Biochemist: The site on this bacterial DUF2622 domain-containing protein mixes acidic and basic side chains with hydrophobic ones and exposed loop backbone. How does a nanobody satisfy such varied chemistry?

The target is: MASFTIRVVLHDADWEEYAELHQYMEEKGFSRTITSKSGVTYALPDAEYNFAGDEKLEDVLILAKAAAAKTKRRHSILVTESKGRTWSNLSPQV

The starting nanobody is: QVQLQESGGGLVQPGGSLRLSCAASGFTSRTSRMSWVRQAPGEGREWVSSIFQRSGDIFYAKSVKGRFTIARDNVKNTLYLLMDSLKSDDTAVYYCAKRWLRNGGFRTSWGQGTQVTVSS

In silico complex, binder last:
């Protein structure tokens, strides 16, 4: 099982289109959170997503593109297969 | 608690067909996907196909698109993989998996796997 970090930028969009993006991404299995080894869940920075699965980089990109396309906005997407993630000053969630 | 049981594997000649089944228990959520994932001897796991349970959206790995069909019977709560035009490099253990989000965290259930062997 691999972990991925995804950044999505919507062009010519505001908070409403980004809210829709978050819903569409979640429906494709992308989370807006990351969980520490101690079990605490943090909110990722805006328009960054977490994904876990057995898909390859190209396949994760296809899923993310399908979600972003539902906003009907031009978009740019970066998918990174991660060996590890660390962070500073993310807000705990829930 | 969530249980997945694959069946339908076997030995088949190149060019042949098989239908795999995965009997599933449990709920469906907005984020749920069921997947077929395969593993050949000495290899890592390779994703094959997914179906998203609420939207019905279907995705295939490039290596199987056009040859394999994923389907779900909602009445029987059963996932299928119809495999046509089988090749020797399709030989693997095929696993059924269910993945979903809960409070932003990833959850996964796996089946035990069913062996598919394509040999001349």
């Amino acid at each position: 099982m691999a972990s991925f970090t995804i950044r999505v930028v919507l062009h010519d969009a505001d908070w409403e289109e980004y809210a829709e993006l978050h819903q569409y991404m979640e429906e494709k299995g992308f989370s807006r959170t990351i969980t520490s080894k101690s079990g605490v869940t943090y909110a990722l920075p805006d328009a960054e997503y977490n994904f876990a699965g057995d898909e390859k980089l190209e396949d994760v990109l296809i899923l993310a593109k399908a979600a972003a396309a539902k906003t009907k906005r031009r978009h740019s997407i970066l998918v990174t297969e991660s060996k590890g993630r660390t962070w500073s000053n993310l807000s705990p969630q829930v | 608690q969530v249980q997945l049981q694959e069946s339908g594997g076997g030995l088949v000649q190149p060019g042949g067909s098989l239908r795999l089944s995965c009997a599933a228990s449990g709920f469906t959520s907005r984020t749920s996907r069921m997947s077929w994932v395969r593993q050949a001897p000495g290899e890592g796991r390779e994703w094959v196909s997914s179906i998203f349970q609420r939207s019905g959206d279907i995705f295939y790995a490039k290596s199987v698109k056009g040859r394999f069909t994923i389907a779900r019977d909602n009445v029987k709560n059963t996932l299928y993989l119809l495999m046509d035009s089988l090749k020797s490099d399709d030989t693997a253990v095929y696993y059924c998996a269910k993945r979903w989000l809960r409070n932003g965290g990833f959850r996964t259930s796996w089946g035990q796997g069913t062996q598919v062997t394509v040999s001349s």

Structural biologist: Every structure and binding outcome here comes from prediction, not measurement. Numbering runs sequentially along each chain, without an antibody scheme, and each mutant is built on the running best and compared with it.

Biochemist: What do the nanobody changes F52Y and G105R do?

Structural biologist: The mutant is predicted to bind more tightly and becomes the running best. In CDR2, Phe52 lies against target Glu27, Lys28 and Leu63. Tyr52 gives up Glu27 but adds a hydrogen bond to the Lys28 backbone. In CDR3, Arg105 reaches the backbone of target Gly39, where glycine made no lasting contact. Either new bond could explain the gain.

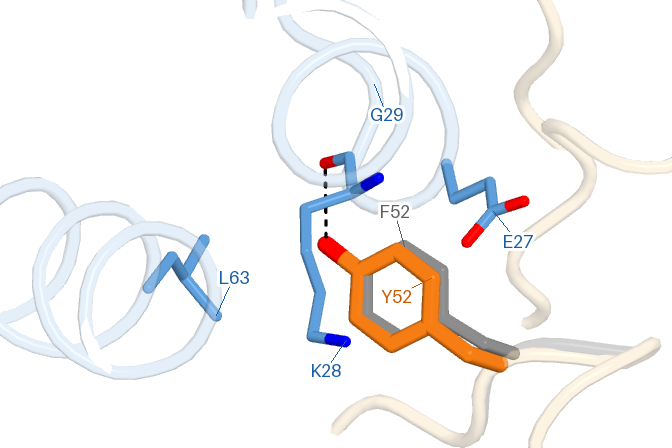
F52Y beside target Glu27, Lys28 and Leu63, with the old side chain gray, the new one orange and target residues blue. In every panel, a dashed line is a polar contact in that particular model; the description keeps to bonds found in a majority of the models.

Biochemist: What about R30N, F59W and R99S?

Structural biologist: Predicted affinity is much lower. Trp59 in CDR2 covers the same helical patch as phenylalanine. However, Arg30 in CDR1 and Arg99 in CDR3 formed salt bridges with target Glu26 and Asp54, respectively, and their short, neutral replacements engage nothing. Lost charge pairing is a plausible cause.

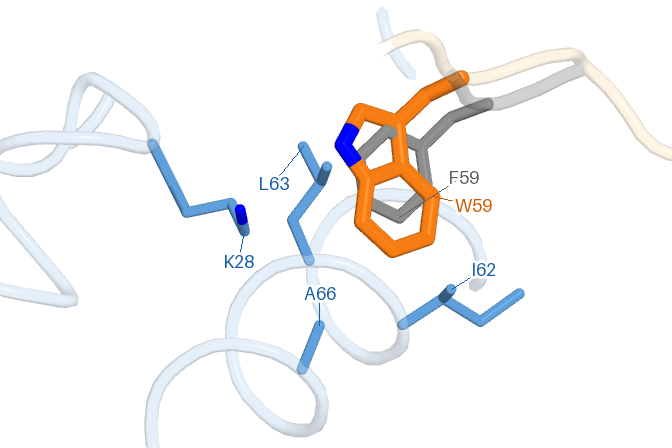
F59W with target Lys28, Ile62, Leu63 and Ala66.

Biochemist: And R99H with L101V, both in CDR3?

Structural biologist: These are expected to reduce affinity sharply. The mutant has no reliable placement, so its contacts are unknown. Histidine, shorter and mostly uncharged, probably pairs poorly with target Asp54, and valine may fall short of target Gly29 and Ser31, where Leu101 rests.

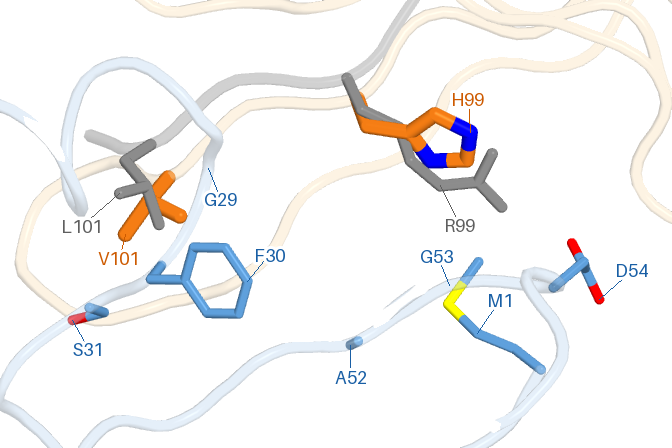
L101V and R99H near target Gly29, Ser31 and Asp54.

Biochemist: How do D57T, L101H and R105I fare?

Structural biologist: The modelled interface deteriorates badly, leaving the binding geometry uncertain. The changes remove the CDR2 salt bridge from Asp57 to target Lys28, make the Leu101 position polar, and take away the side chain that bonds to target Gly39. Their effects cannot be separated.

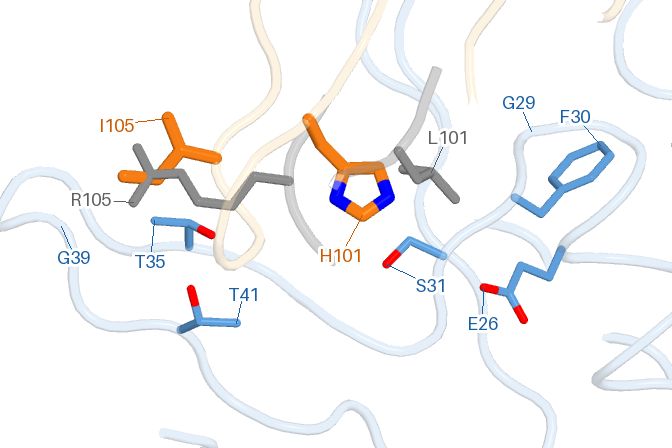
L101H and R105I near target Gly29, Ser31, Gly39 and Thr41.

Biochemist: What happens with R33F, L101Y and F106S?

Structural biologist: This mutant is predicted to bind more weakly. Arg33 in CDR1 lies against target Phe51, bonds to the Ala52 backbone and pairs with Glu55, whereas Phe33 merely meets target Gly29. Ser106 in CDR3 abandons most of Phe106's packing on target Ser31, Asn50, Phe51 and Ala52. Tyr101 adds a bond to the target Gly29 backbone, apparently too little to compensate.

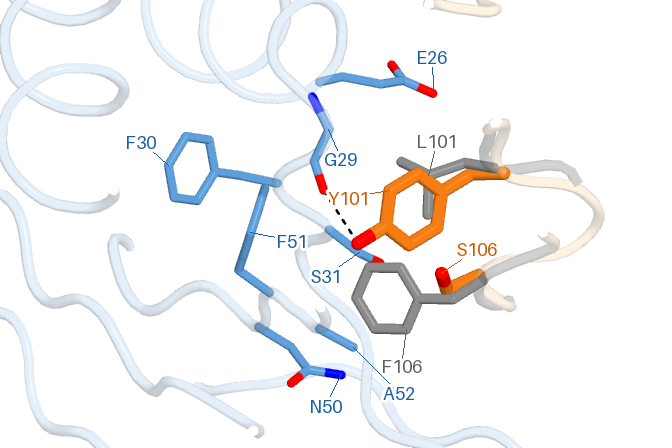
L101Y and F106S with target Gly29, Ser31, Asn50, Phe51 and Ala52.

Biochemist: And R54G, S55D and I58T in CDR2?

Structural biologist: The modelled interface improves, and all three carry forward. Ser55 only grazed target Lys28, while Asp55 forms salt bridges with target Lys28 and Lys70. A carboxylate between lysines is the likeliest explanation, since binder positions 54 and 58 make no stable contact before or after, though it is not tested alone.

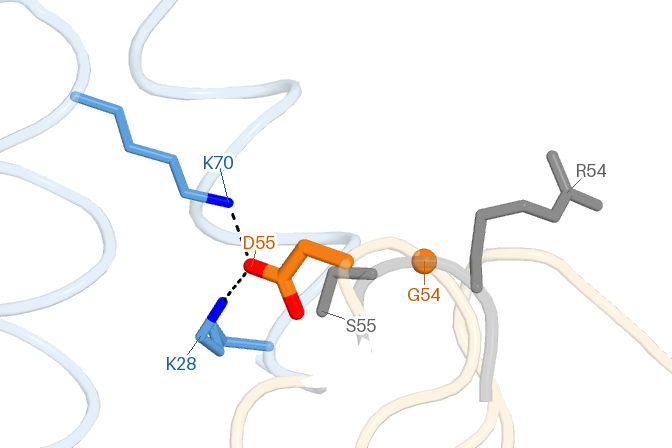
S55D and R54G with target Lys28 and Lys70.

Biochemist: What follows from D55Q, F59T and R105I?

Structural biologist: Predicted affinity falls steeply, and no trustworthy complex emerges. Glutamine lacks Asp55's charge, and isoleucine cannot reproduce Arg105's hydrogen bonds to target Gly39 and Thr41. Threonine is probably too small to replace Phe59 against target Lys28, Ile62, Leu63 and Ala66.

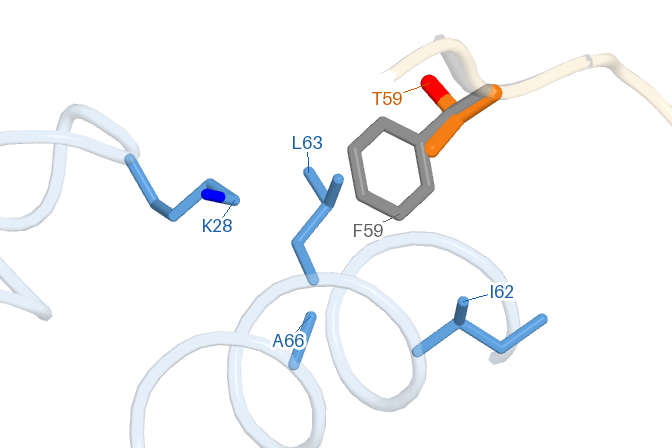
F59T, laid onto the earlier design's pose, with target Lys28, Ile62, Leu63 and Ala66.

Biochemist: How about Y52R and G104S?

Structural biologist: The pair is expected to reduce affinity greatly, with no dependable pose to inspect. Arginine would put positive charge where Tyr52 meets target Lys28. Gly104 in CDR3 bonds through its backbone to target Ser31 and Thr33, a close approach that a side chain might disturb.

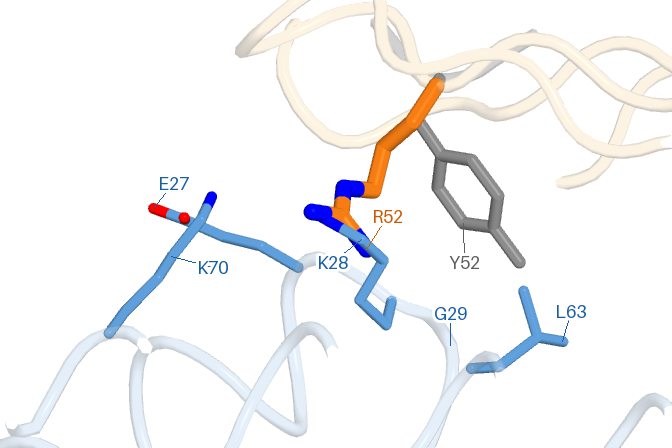
Y52R, overlaid on the earlier pose, with target Glu27, Lys28, Leu63 and Lys70.

Biochemist: And R33Y with Y52T?

Structural biologist: The mutant is predicted to bind far more weakly. Tyr33 packs broadly but trades arginine's salt bridge with target Glu55 for a hydrogen bond. Thr52 retains only packing against target Lys28, and binder Arg99 loses its pairing with target Asp54. The new ring seemingly cannot repay these losses.

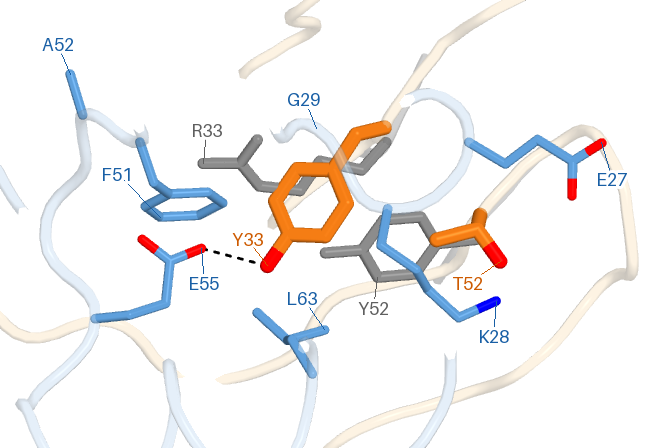
R33Y and Y52T with target Lys28, Phe51, Glu55 and Leu63.

Biochemist: What do Y52F and D55T give?

Structural biologist: Much lower predicted affinity. Without the hydroxyl, Phe52 loses the bond to the target Lys28 backbone. Thr55 rests on target Glu27 instead of pairing with the lysines. Binder Gly104 also shifts from target Ser31 and Thr33 to Thr35, suggesting that CDR2 helps position the rest of the interface.

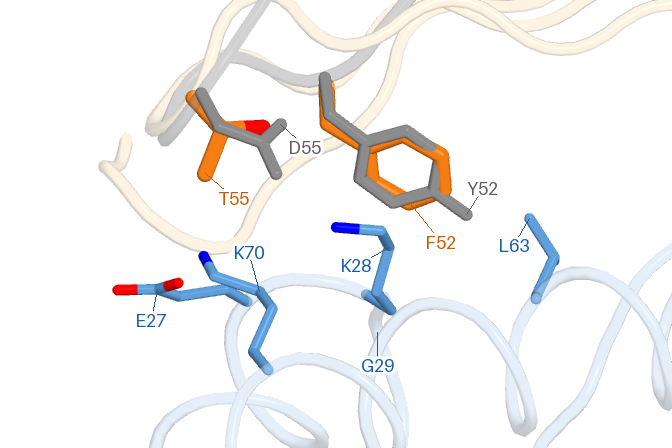
Y52F and D55T with target Glu27, Lys28, Leu63 and Lys70.

Biochemist: What about D55N, F59Y and R99E?

Structural biologist: The modelled interface deteriorates severely, and the nanobody cannot be placed with confidence. Asparagine removes the charge facing the target lysines, tyrosine brings a hydroxyl to a largely hydrophobic patch, and Glu99 would probably repel target Asp54.

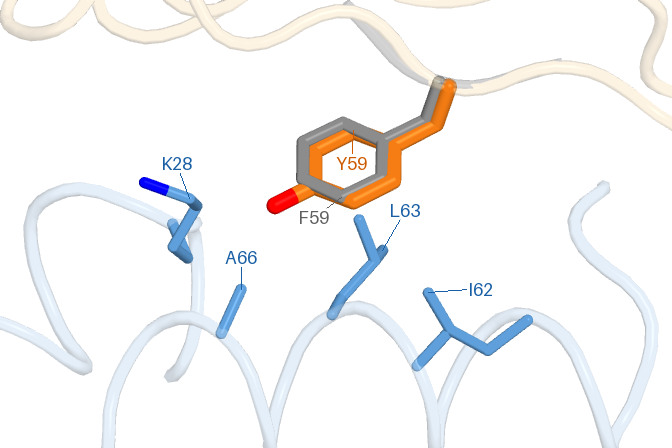
F59Y, overlaid on the earlier pose, with target Lys28, Ile62, Leu63 and Ala66.

Biochemist: And R99G with R105P?

Structural biologist: These changes are expected to reduce affinity substantially. Gly99 cannot pair with target Asp54, and Pro105 only brushes target Thr35 and Thr41, without arginine's hydrogen bonds. Neighbouring binder Gly104 loses its backbone bonds too, perhaps because proline reshapes the loop.

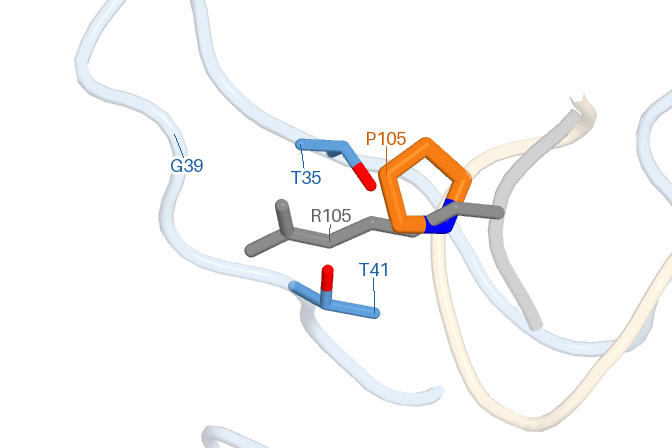
R105P with target Thr35, Gly39 and Thr41.

Biochemist: How do R30V and F59R compare?

Structural biologist: Predicted binding is far weaker, with no convincing arrangement of the chains. Arg30 hardly reaches target Glu27 in the running best, so suspicion falls on Arg59, which would bring charge against target Ile62 and Leu63, close to the positive Lys28.

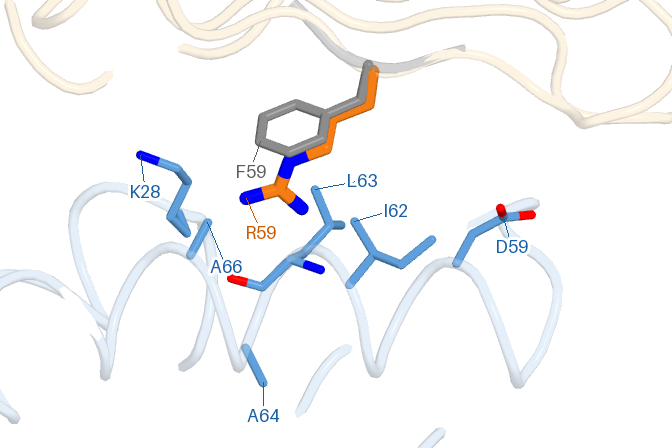
F59R, overlaid on the earlier pose, with target Lys28, Asp59, Ile62 and Leu63.

Biochemist: What happens with R102E and T108S in CDR3?

Structural biologist: Predicted affinity is higher, and this mutant becomes the running best. Neither position makes a persistent contact with the target, before or after, so the contacts do not explain the gain.

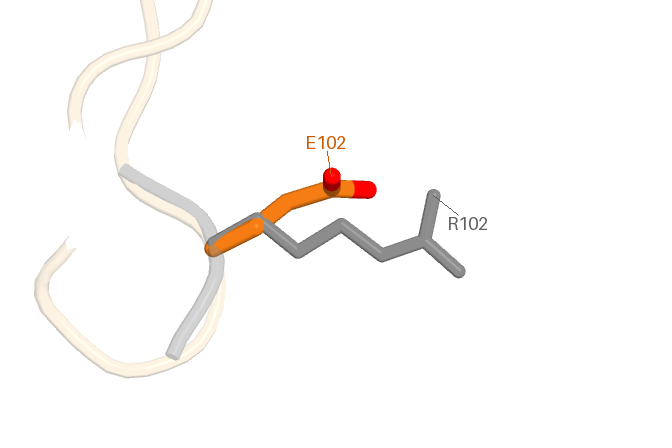
R102E, with no target residue close enough to be drawn.

Biochemist: And R33S, D55Q and R99Q?

Structural biologist: The mutant is predicted to bind much more weakly, and its pose is unresolved. Each change neutralizes a salt-bridging residue: binder Arg33 pairs with target Glu55, binder Asp55 with target Lys28 and Lys70, and binder Arg99 with target Asp54. Polarity alone appears to be a poor substitute.

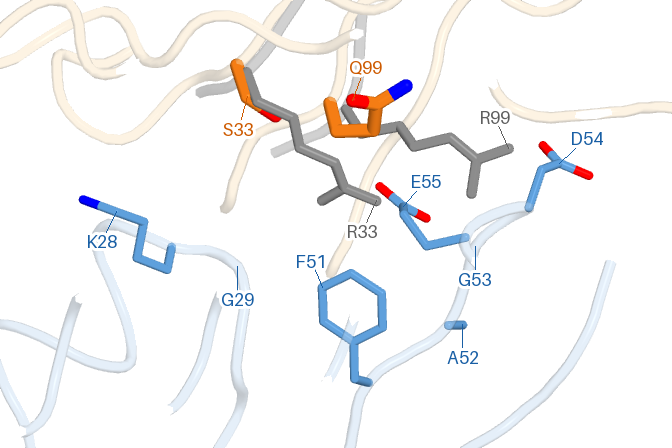
R33S and R99Q, overlaid on the earlier pose, with target Phe51, Ala52, Asp54 and Glu55.

Biochemist: What about R30Y, S50R and F106L?

Structural biologist: The modelled interface deteriorates greatly, leaving no reliable contacts to read. Tyr30 cannot keep arginine's current salt bridge with target Glu27. Arginine may be too bulky where Ser50 of CDR2 skims target Glu55, and leucine lacks the flat ring that Phe106 lays against the target around Phe51.

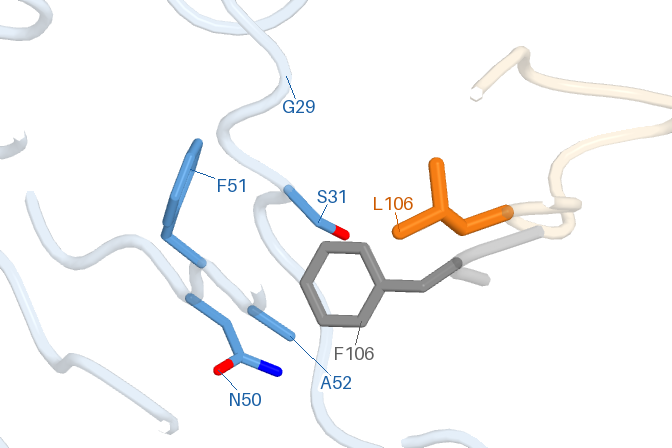
F106L, overlaid on the earlier pose, with target Ser31, Asn50, Phe51 and Ala52.

Biochemist: How do T31D and L101D fare?

Structural biologist: They are expected to reduce affinity markedly. Asp31 in CDR1 loses threonine's contact with target Glu26. Asp101 hydrogen-bonds to target Ser31 but surrenders leucine's packing on Glu26, Gly29 and Ser31. Placing acids near target Glu26 probably adds repulsion.

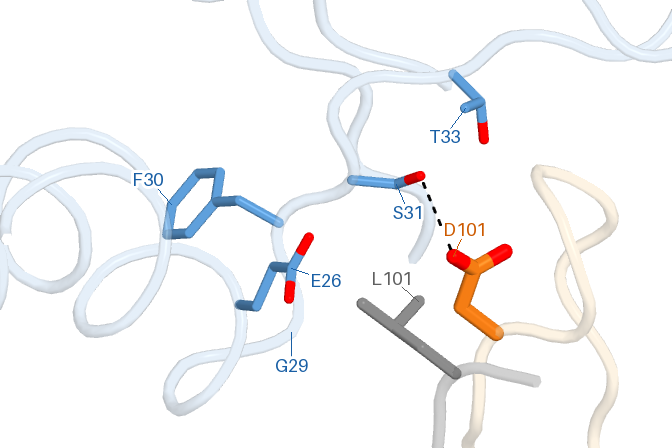
L101D with target Glu26, Gly29, Ser31 and Thr33.

Biochemist: And R30S with T58I?

Structural biologist: Predicted affinity is essentially unchanged, so the running best stays. Ser30 loses the salt bridge with target Glu27, and binder position 58 remains out of contact. That bridge therefore seems to contribute little.

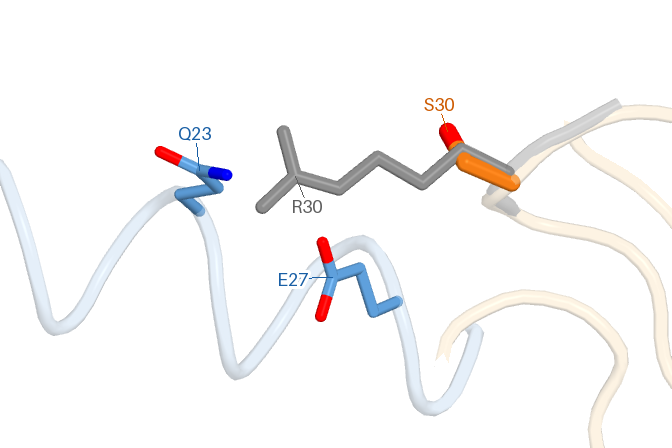
R30S with target Gln23 and Glu27.

Biochemist: Which design is best overall?

Structural biologist: The one carrying F52Y, R54G, S55D, I58T, R102E, G105R and T108S. It is predicted to bind far more tightly than the start, with a confidently modelled interface.

Its sequence is: QVQLQESGGGLVQPGGSLRLSCAASGFTSRTSRMSWVRQAPGEGREWVSSIYQGDGDTFYAKSVKGRFTIARDNVKNTLYLLMDSLKSDDTAVYYCAKRWLENGRFRSSWGQGTQVTVSS

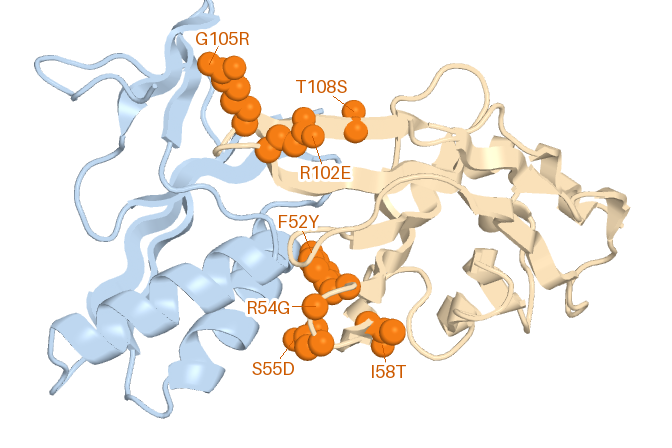
The whole final complex, with the target pale blue, the binder pale orange and side chains that differ from the start as orange spheres.

Biochemist: So what does this target want from a binder?

Structural biologist: The predictions favor locally matched charges: binder Arg33 and Arg99 facing target Glu55 and Asp54, and binder Asp55 and Asp57 facing the basic patch around target Lys28. For packing, they favor the nanobody's Tyr52 and Phe59 on the helices, Phe106 on the strand, and Leu101 beside target Gly29. Binder Gly104 and Arg105 supply hydrogen bonds, while framework Val37, Arg45 and Trp47 gather around target Asp54.

They argue against neutralizing or reversing those charges, shrinking the aromatic rings, putting charge at the packing positions, or placing proline beside Gly104. Binder positions 30 and 58 look more tolerant. Because every mutant combines changes, each single-residue preference remains an inference.